The target is a bacterial four helix bundle protein.

Target sequence: MKEDMKERTFQFATRIVKLCRVLDDTPGAARTLAKQLLRSGTSIGANVEEGQGSQSKADFVSKYSIACKEARETHYWLRLLVASELMTESRLSELIDESNQLIAILTTIIKKTKEGMK

Starting binder sequence: DDWRIAAIFGWHAALIEVAADAGNDEAYREATERLARFVRRVAERIRSDEERRRLLERVYADLPPRVARLVRRLLQ

Backbone model:
């Protein structure tokens, strides 16, 4: 479908994996939250990849809607890590911002796909 | 294929909006130019002059006025 979206979500996933490796070194809540973050944060790009191969509007919207749901969940986990003081705002601010941008982008793509232009 | 075109349009529109929100003038112009090139490619595949004009008017109506003016100018 769009290689820029595919690449962007892939790059985001690699940053999530690196963060989760750091969190996995700390037993307890940090390691537990890292497992949730890893699943949701890498699932965004996986669903975009599947949507790239869609041959129907319904399938594309379904896959991108799942990607959007995973982006919202990822945004929540990142904010929770900061609020619980397991990570600092300065370390996560770029990932939090990117996850919020991915939500906005996916939302717009889904809207335009479902409704068409105007 | 209309939904595929709409999806790609949504991607470009979202990038312009993100750049505007960030105050990034260079990204804003680049994203707008990319959208204009995409619209040109789509319009060139339409053989009917009437259908082509209708597409362009739908595109302009769906964009913020400033973006629509820039795209219109770039397509000329």
């Amino acid at each position: 479908m769009k290689e820029d979206m595919k690449e962007r979500t892939f790059q985001f996933a690699t940053r999530i994996v690196k963060l989760c490796r750091v969190l996995d070194d700390t037993p307890g809540a940090a390691r537990t939250l890292a497992k949730q973050l890893l699943r949701s944060g890498t699932s965004i790009g996986a669903n975009v990849e599947e949507g790239q191969g869609s041959q129907s509007k319904a399938d594309f919207v379904s896959k991108y809607s799942i990607a959007c749901k995973e982006a919202r969940e990822t945004h929540y986990w990142l904010r929770l890590l900061v609020a619980s003081e397991l990570m600092t705002e300065s370390r996560l601010s770029e990932l939090i911002d990117e996850s919020n941008q991915l939500i906005a982008i996916l939302t717009t793509i889904i809207k335009k796909t479902k409704e068409g232009m105007k | 294929d209309d939904w595929r075109i709409a999806a790609i349009f949504g991607w470009h529109a979202a990038l312009i909006e993100v750049a505007a929100d960030a105050g990034n003038d260079e990204a804003y112009r680049e994203a707008t130019e990319r959208l204009a090139r995409f619209v040109r490619r789509v319009a060139e595949r339409i053989r009917s002059d009437e259908e082509r004009r209708r597409l362009l008017e739908r595109v302009y109506a769906d964009l913020p006025p400033r973006v629509a003016r820039l795209v219109r100018r770039l397509l000329q």

All structures here are computed, and each change in binding reflects how a structure prediction model rates that mutant's interface, not a measurement.

The first mutant combines A6R and E17M in the binder's first helix, where Ala6 rests against the target's Gly116 and Glu17 grazes its Thr108. The pair is predicted to underperform the starting design by a wide margin and is dropped. The model cannot place this mutant reliably, so its contacts are unknown. A long arginine may not fit where alanine lies so close to the target's backbone.

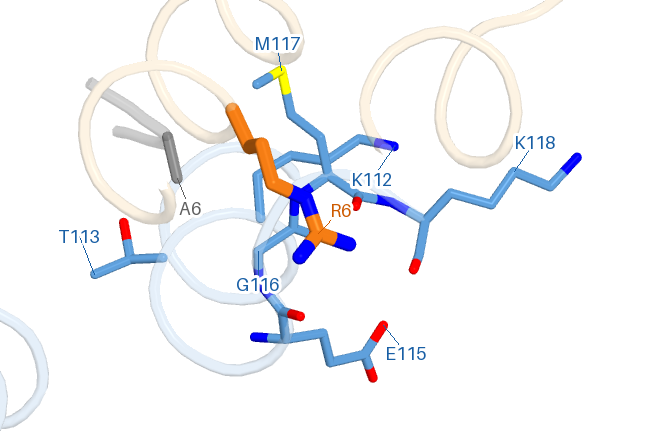
A6R near the target's Gly116, with the mutant laid onto the earlier pose; old side chains are gray, new ones orange and target residues blue. In every panel, a dashed line is a polar contact in that particular model; the text goes by what most predictions agree on, which may be fewer bonds.

Next come R4H and V59F. The binder's Arg4 hydrogen-bonds to the backbone of the target's Ser54, and Val59, in helix 3, packs against its Met117. Under these swaps, predicted binding is far worse, and the starting design remains the current lead. Phe59 still meets Met117, but His4 only brushes Ser54, perhaps because it lacks arginine's reach.

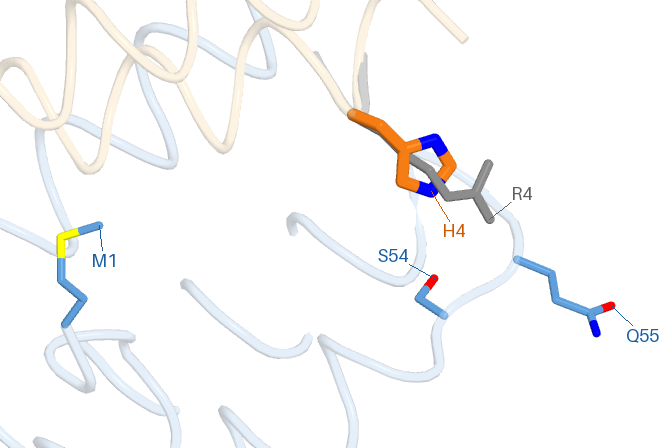
R4H beside the target's Met1, Ser54 and Gln55.

A7E and L55H alter the binder's Ala7, which sits against the target's Phe60, and Leu55, which lightly touches its Met117. In the modelled complex, this mutant binds much less favorably than the current lead and is set aside. No dependable pose emerges. Both swaps put polar groups against hydrophobic side chains, where shedding water would probably be costly.

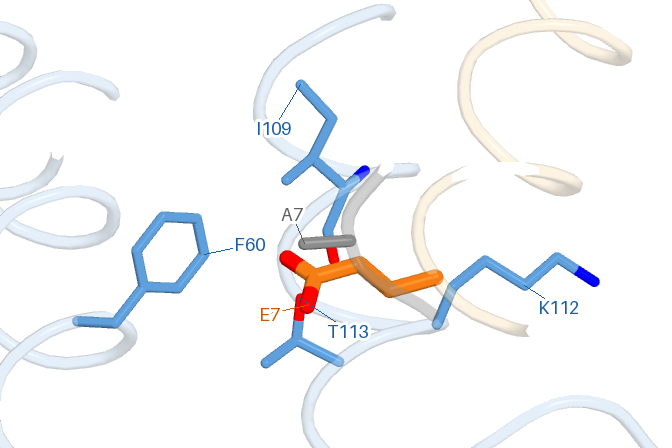
A7E near the target's Phe60 and Ile109, with the mutant laid onto the earlier pose.

L15F and D62N follow. The binder's Leu15 skims the target's Arg8 and Ile105, while Asp62 forms a salt bridge with its Lys112. The change sharply decreases predicted affinity and is not kept. Asn62 trades the salt bridge for a backbone hydrogen bond with Lys112. Phe15 packs against Asp4 and Ile105, and the binder's Val18 gains contact with Ile105 as its Trp11 loses it. The added ring may crowd this patch.

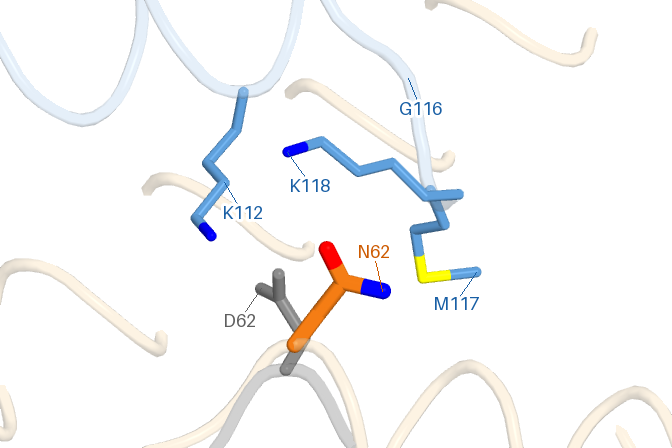
D62N with the target's Lys112, Gly116, Met117 and Lys118.

W11F and L15V shrink two binder residues: Trp11, which lies against the target's Asp4, Met5, Ile105 and Ile109, and Leu15, with its glancing contacts to Arg8 and Ile105. The mutant is predicted to outperform the current lead and replaces it. Phe11 keeps the tryptophan's partners and adds Glu3, and Val15 settles against Ile105, although the binder's Phe9 loses contact with Lys112. Smaller hydrophobic side chains may let the helix seat more snugly, but the credit cannot be divided.

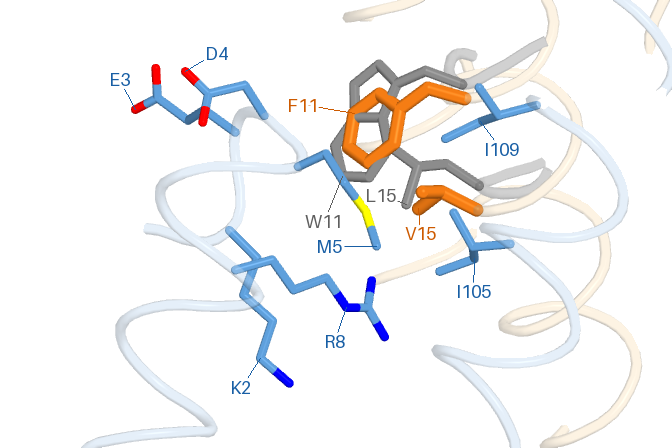
W11F and L15V among the target's Glu3, Asp4, Met5, Ile105 and Ile109.

A7F and F11Y enlarge the binder's Ala7, beside the target's Phe60, and add a hydroxyl to Phe11, beside its Met5, Ile105 and Ile109. With these swaps, computed binding is much worse, so neither is retained. Phe7 keeps Phe60 and reaches Tyr64 and Ile109, while Tyr11 loses Glu3. More contact need not mean a better fit: the ring at position 7 may be too bulky, or the hydroxyl poorly accommodated.

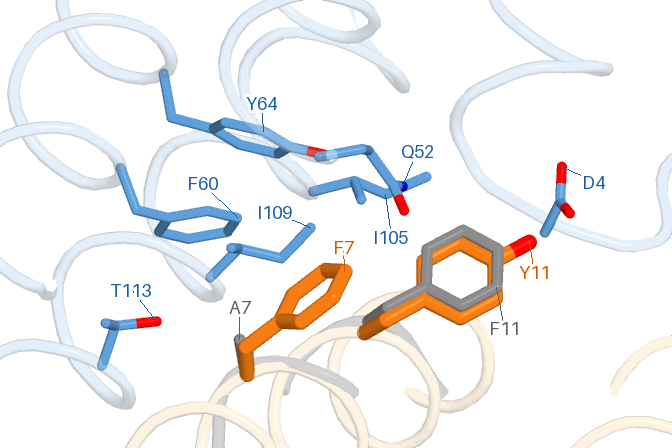
F11Y and A7F near the target's Asp4, Phe60, Tyr64 and Ile109.

In the A22W and R58L mutant, the binder residues replaced make only faint contact, Ala22 with the target's Gln101 and Arg58 with its Lys118. In the model it binds far less favorably than the current lead, which stays. Trp22 lies against Asp97 and Gln101, and Leu58 has no lasting partner. These contacts do not explain so large a drop.

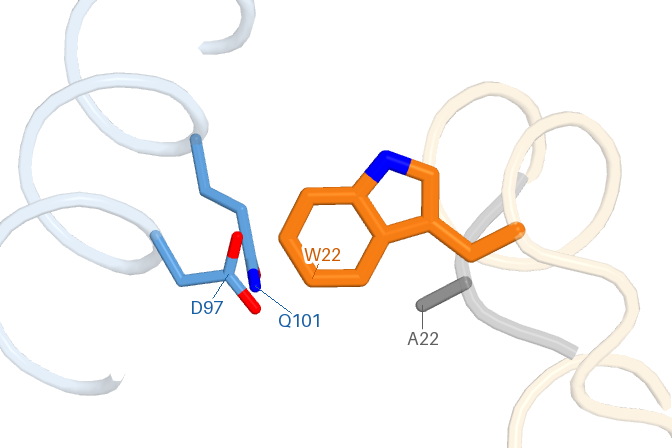
A22W beside the target's Asp97 and Gln101.

R34Q changes the binder's Arg34, in helix 2, which packs against the target's Glu3, and D62E lengthens the acid paired with its Lys112. The swaps leave predicted affinity about the same and are not carried forward. Gln34 lets go of the target, while Glu62 keeps the salt bridge and adds a hydrogen bond to the backbone of Lys118. The gain and loss may cancel, or both may be minor.

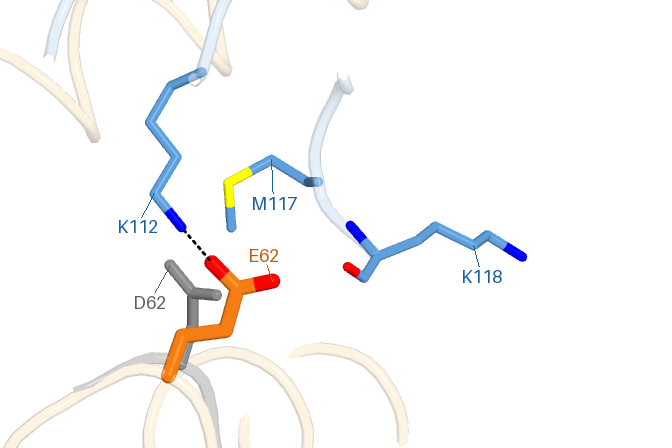
D62E with the target's Lys112, Met117 and Lys118.

W3E and R4Q act at the start of the binder's first helix. Trp3 nestles among the target's Ser56, Lys57, Phe60 and Thr113, and Arg4 began with a hydrogen bond to its Ser54. This mutant is expected to fall far short of the current lead and is discarded. Its placement is uncertain, but glutamate could hardly replace the broad nonpolar face of tryptophan.

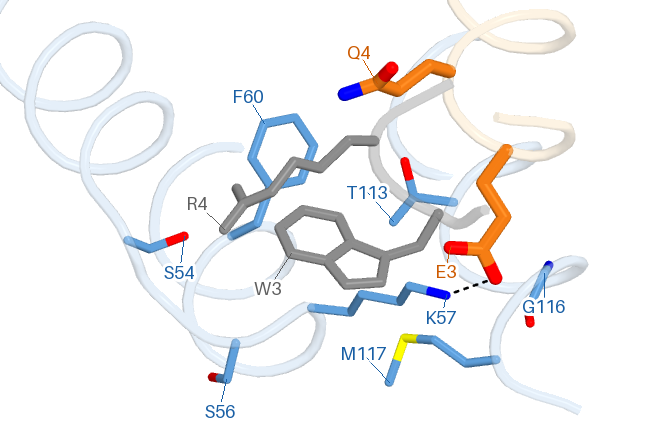
W3E and R4Q near the target's Ser54, Lys57, Phe60 and Thr113.

I5L and A14V change the binder's Ile5, which has no regular target partner, and Ala14, which sits against the target's Ile105 and Thr108. Under this pair, modelled binding is far worse, and the current lead is unchanged. The model finds no trustworthy arrangement. Branched valine may need more room than the helices leave at position 14.

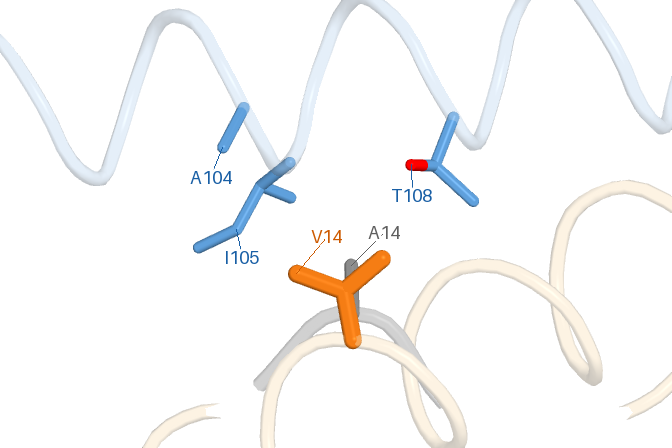
A14V facing the target's Ala104, Ile105 and Thr108.

R4P and A6M return to the binder's Arg4, originally bonded to the target's Ser54, and Ala6, against its Gly116. The mutant is computed to bind much less favorably than the current lead and is dropped. Its pose is unresolved. Proline may disturb the helix, and methionine, like arginine earlier, may be too long for position 6.

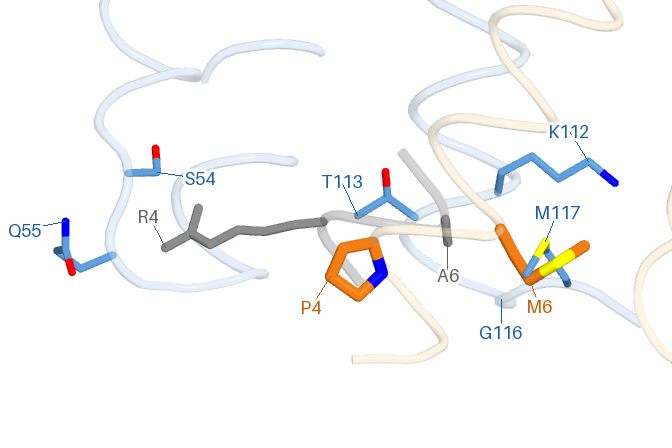
R4P and A6M near the target's Ser54 and Gly116, with the mutant laid onto the earlier pose.

L55F and D62N both lie in the binder's third helix, where Leu55 grazes the target's Met117 and Asp62 pairs with its Lys112. The change increases predicted affinity, and this mutant becomes the current lead. Phe55 and Asn62 both pack against Met117, and Asn62 hydrogen-bonds to Lys112. Fuller burial of the methionine plausibly helps. The salt bridge is evidently dispensable here, which casts suspicion on L15F in the earlier D62N mutant, although the backgrounds differ.

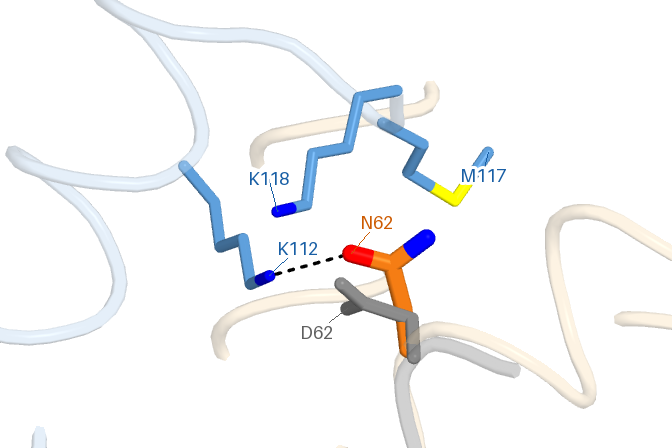
D62N beside the target's Lys112, Met117 and Lys118.

I5V shortens the binder's Ile5, now just touching the target's Met117, and G10A adds a methyl to Gly10, which skims its Thr108, Ile109 and Lys112. The pair is predicted to underperform the current lead and is not adopted. Ala10 packs against those same residues, but Val5 loses contact and the binder's Asn62 loses its hydrogen bond to Lys112. Even a methyl may wedge the helices apart.

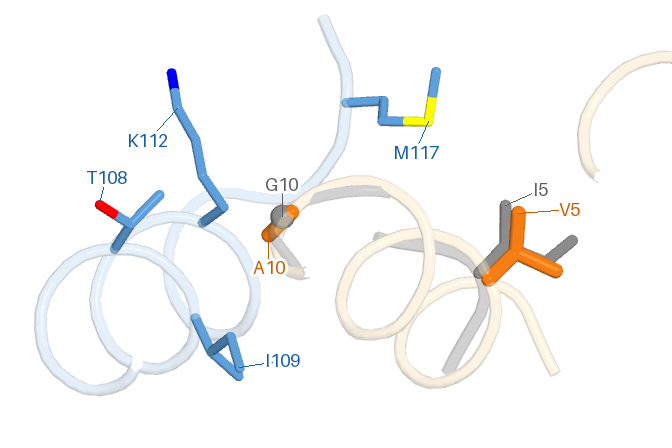
G10A and I5V near the target's Thr108, Ile109, Lys112 and Met117.

G10A is next paired with R58K, which replaces a binder arginine now resting against the target's Lys118. With these swaps, predicted binding is worse, and the current lead stands. Ala10 again presses on Thr108, Ile109 and Lys112, while Lys58 meets both Met117 and Lys118. No listed partner is lost, so crowding at position 10 is only an inference.

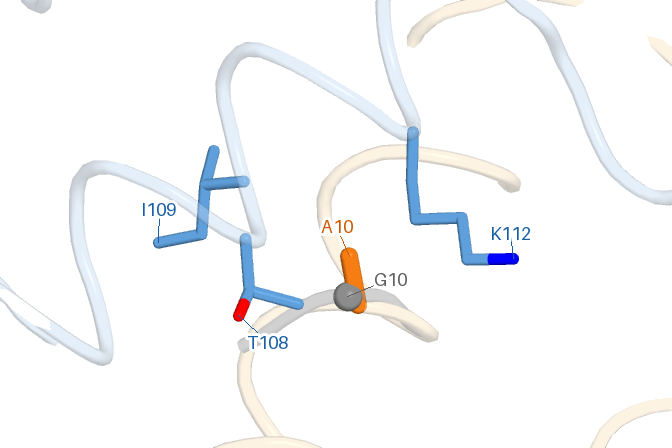
G10A against the target's Thr108, Ile109 and Lys112.

Another mutant joins G10A to A13V, at a binder alanine with no consistent target contact. In the modelled complex it binds less favorably than the current lead and is set aside. Val13 stays clear of the target, and Ala10 meets Ile109 and Lys112. The binder's Val18 loses its contact with Ile105, and Asn62 its hydrogen bond to Lys112. G10A is never tested alone, but it is the common thread in these declines.

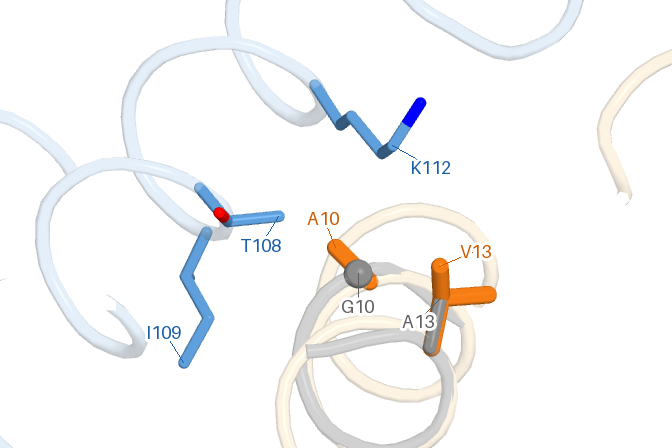
G10A and A13V near the target's Thr108, Ile109 and Lys112.

R58K and Y60R change the binder's Arg58, against the target's Lys118, and Tyr60, which does not regularly touch the target. Predicted affinity is essentially unaltered, and the current lead is kept. Lys58 only brushes Met117, and Arg60 finds no partner. Lysine seems tolerable at position 58, which further implicates G10A in their earlier pairing.

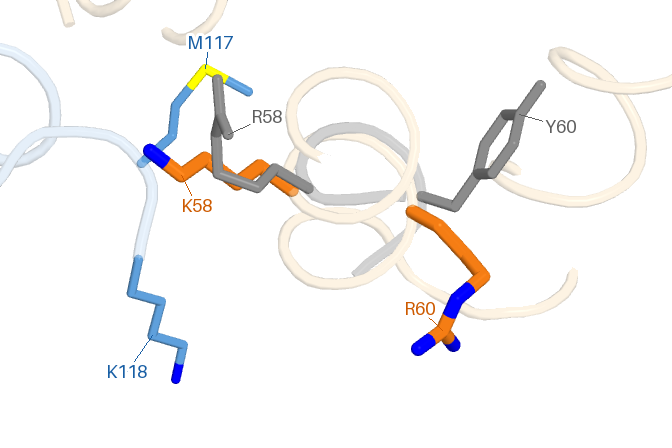
R58K and Y60R near the target's Met117 and Lys118.

F11K and H12K put lysines in place of the binder's Phe11, which covers the target's Glu3, Asp4, Met5, Ile105 and Ile109, and His12, which has no settled partner. The mutant is predicted to trail the current lead by far and is discarded. Lys11 hydrogen-bonds to the backbone of Glu3 and keeps Met5 and Ile109, but neither it nor the binder's Val18 now packs against Ile105. Lys12 stays unengaged. Despite the nearby acids, this site appears to prefer a nonpolar ring.

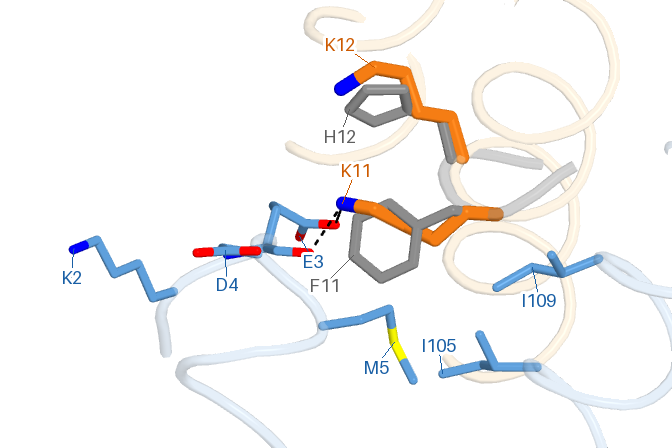
F11K and H12K near the target's Glu3, Met5, Ile105 and Ile109.

A7L and F11Y revisit the binder's Ala7, against the target's Phe60, and Phe11, against its Met5, Ile105 and Ile109. Under this combination, computed binding is far worse, and neither swap is kept. Leu7 touches Met1, Phe60 and Thr113, and Tyr11 exchanges Glu3 for Met1. The binder's Arg4 also comes close to the target's Lys2, a like charge. Crowding, the hydroxyl or repulsion could each contribute.

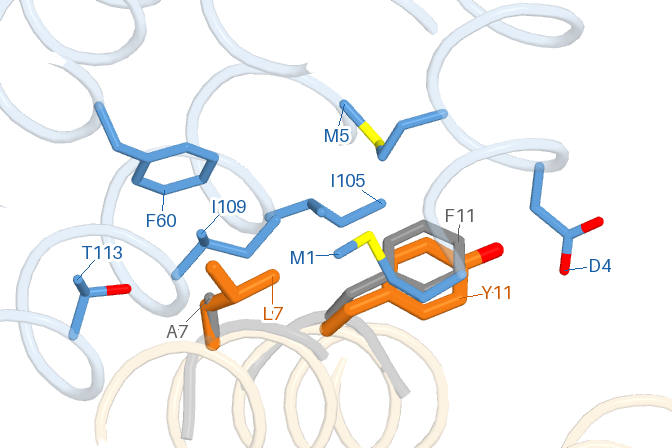
F11Y and A7L among the target's Met1, Met5, Phe60, Ile109 and Thr113.

W3E and F9V remove two binder rings: Trp3, against the target's Ser56, Lys57, Phe60 and Thr113, and Phe9, against its Met117. The model has this mutant binding much less favorably than the current lead, and it is dropped. As with the earlier W3E mutant, no reliable pose results, which suggests that Trp3 is an anchor, though losing Phe9 may also matter.

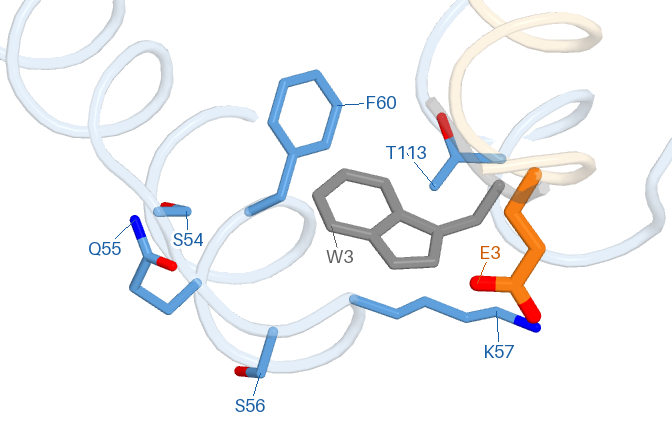
W3E near the target's Ser56, Lys57, Phe60 and Thr113, with the mutant laid onto the earlier pose.

The best design overall carries W11F, L15V, L55F and D62N. Its interface is modelled with confidence, and it is predicted to bind far better than the starting design.

Final binder sequence: DDWRIAAIFGFHAAVIEVAADAGNDEAYREATERLARFVRRVAERIRSDEERRRFLERVYANLPPRVARLVRRLLQ

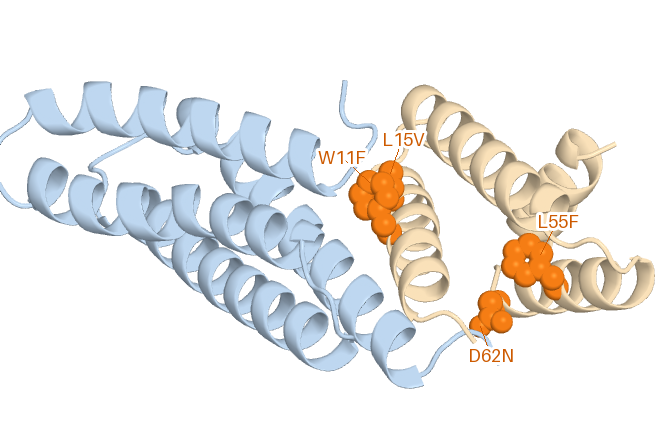
The final complex, with the target pale blue, the binder pale orange and the side chains that differ from the start as orange spheres.

Against this target, the predictions favor a close-fitting first helix with aromatic anchors: the binder's Trp3 against the target's Lys57, Phe60 and Thr113, and Phe11 against its Met5, Ile105 and Ile109. Where that helix runs closest, they favor small residues, namely the binder's Ala6, Ala7, Gly10 and Ala14, with modest hydrophobic side chains, Val15 and Val18, near the target's Ile105. The target's Met117 is best served by packing from the binder's Phe9, Phe55 and Asn62, the last also hydrogen-bonding to the target's Lys112. Binder positions 58 and 60 appear to accept some variation.

The predictions argue against bulk at binder positions 6, 7, 10 and 14, charge at 3, 7 or 11, tyrosine at 11, a large ring at 15, and replacing Arg4. Because every mutant carried two swaps, these preferences for individual positions remain inferences.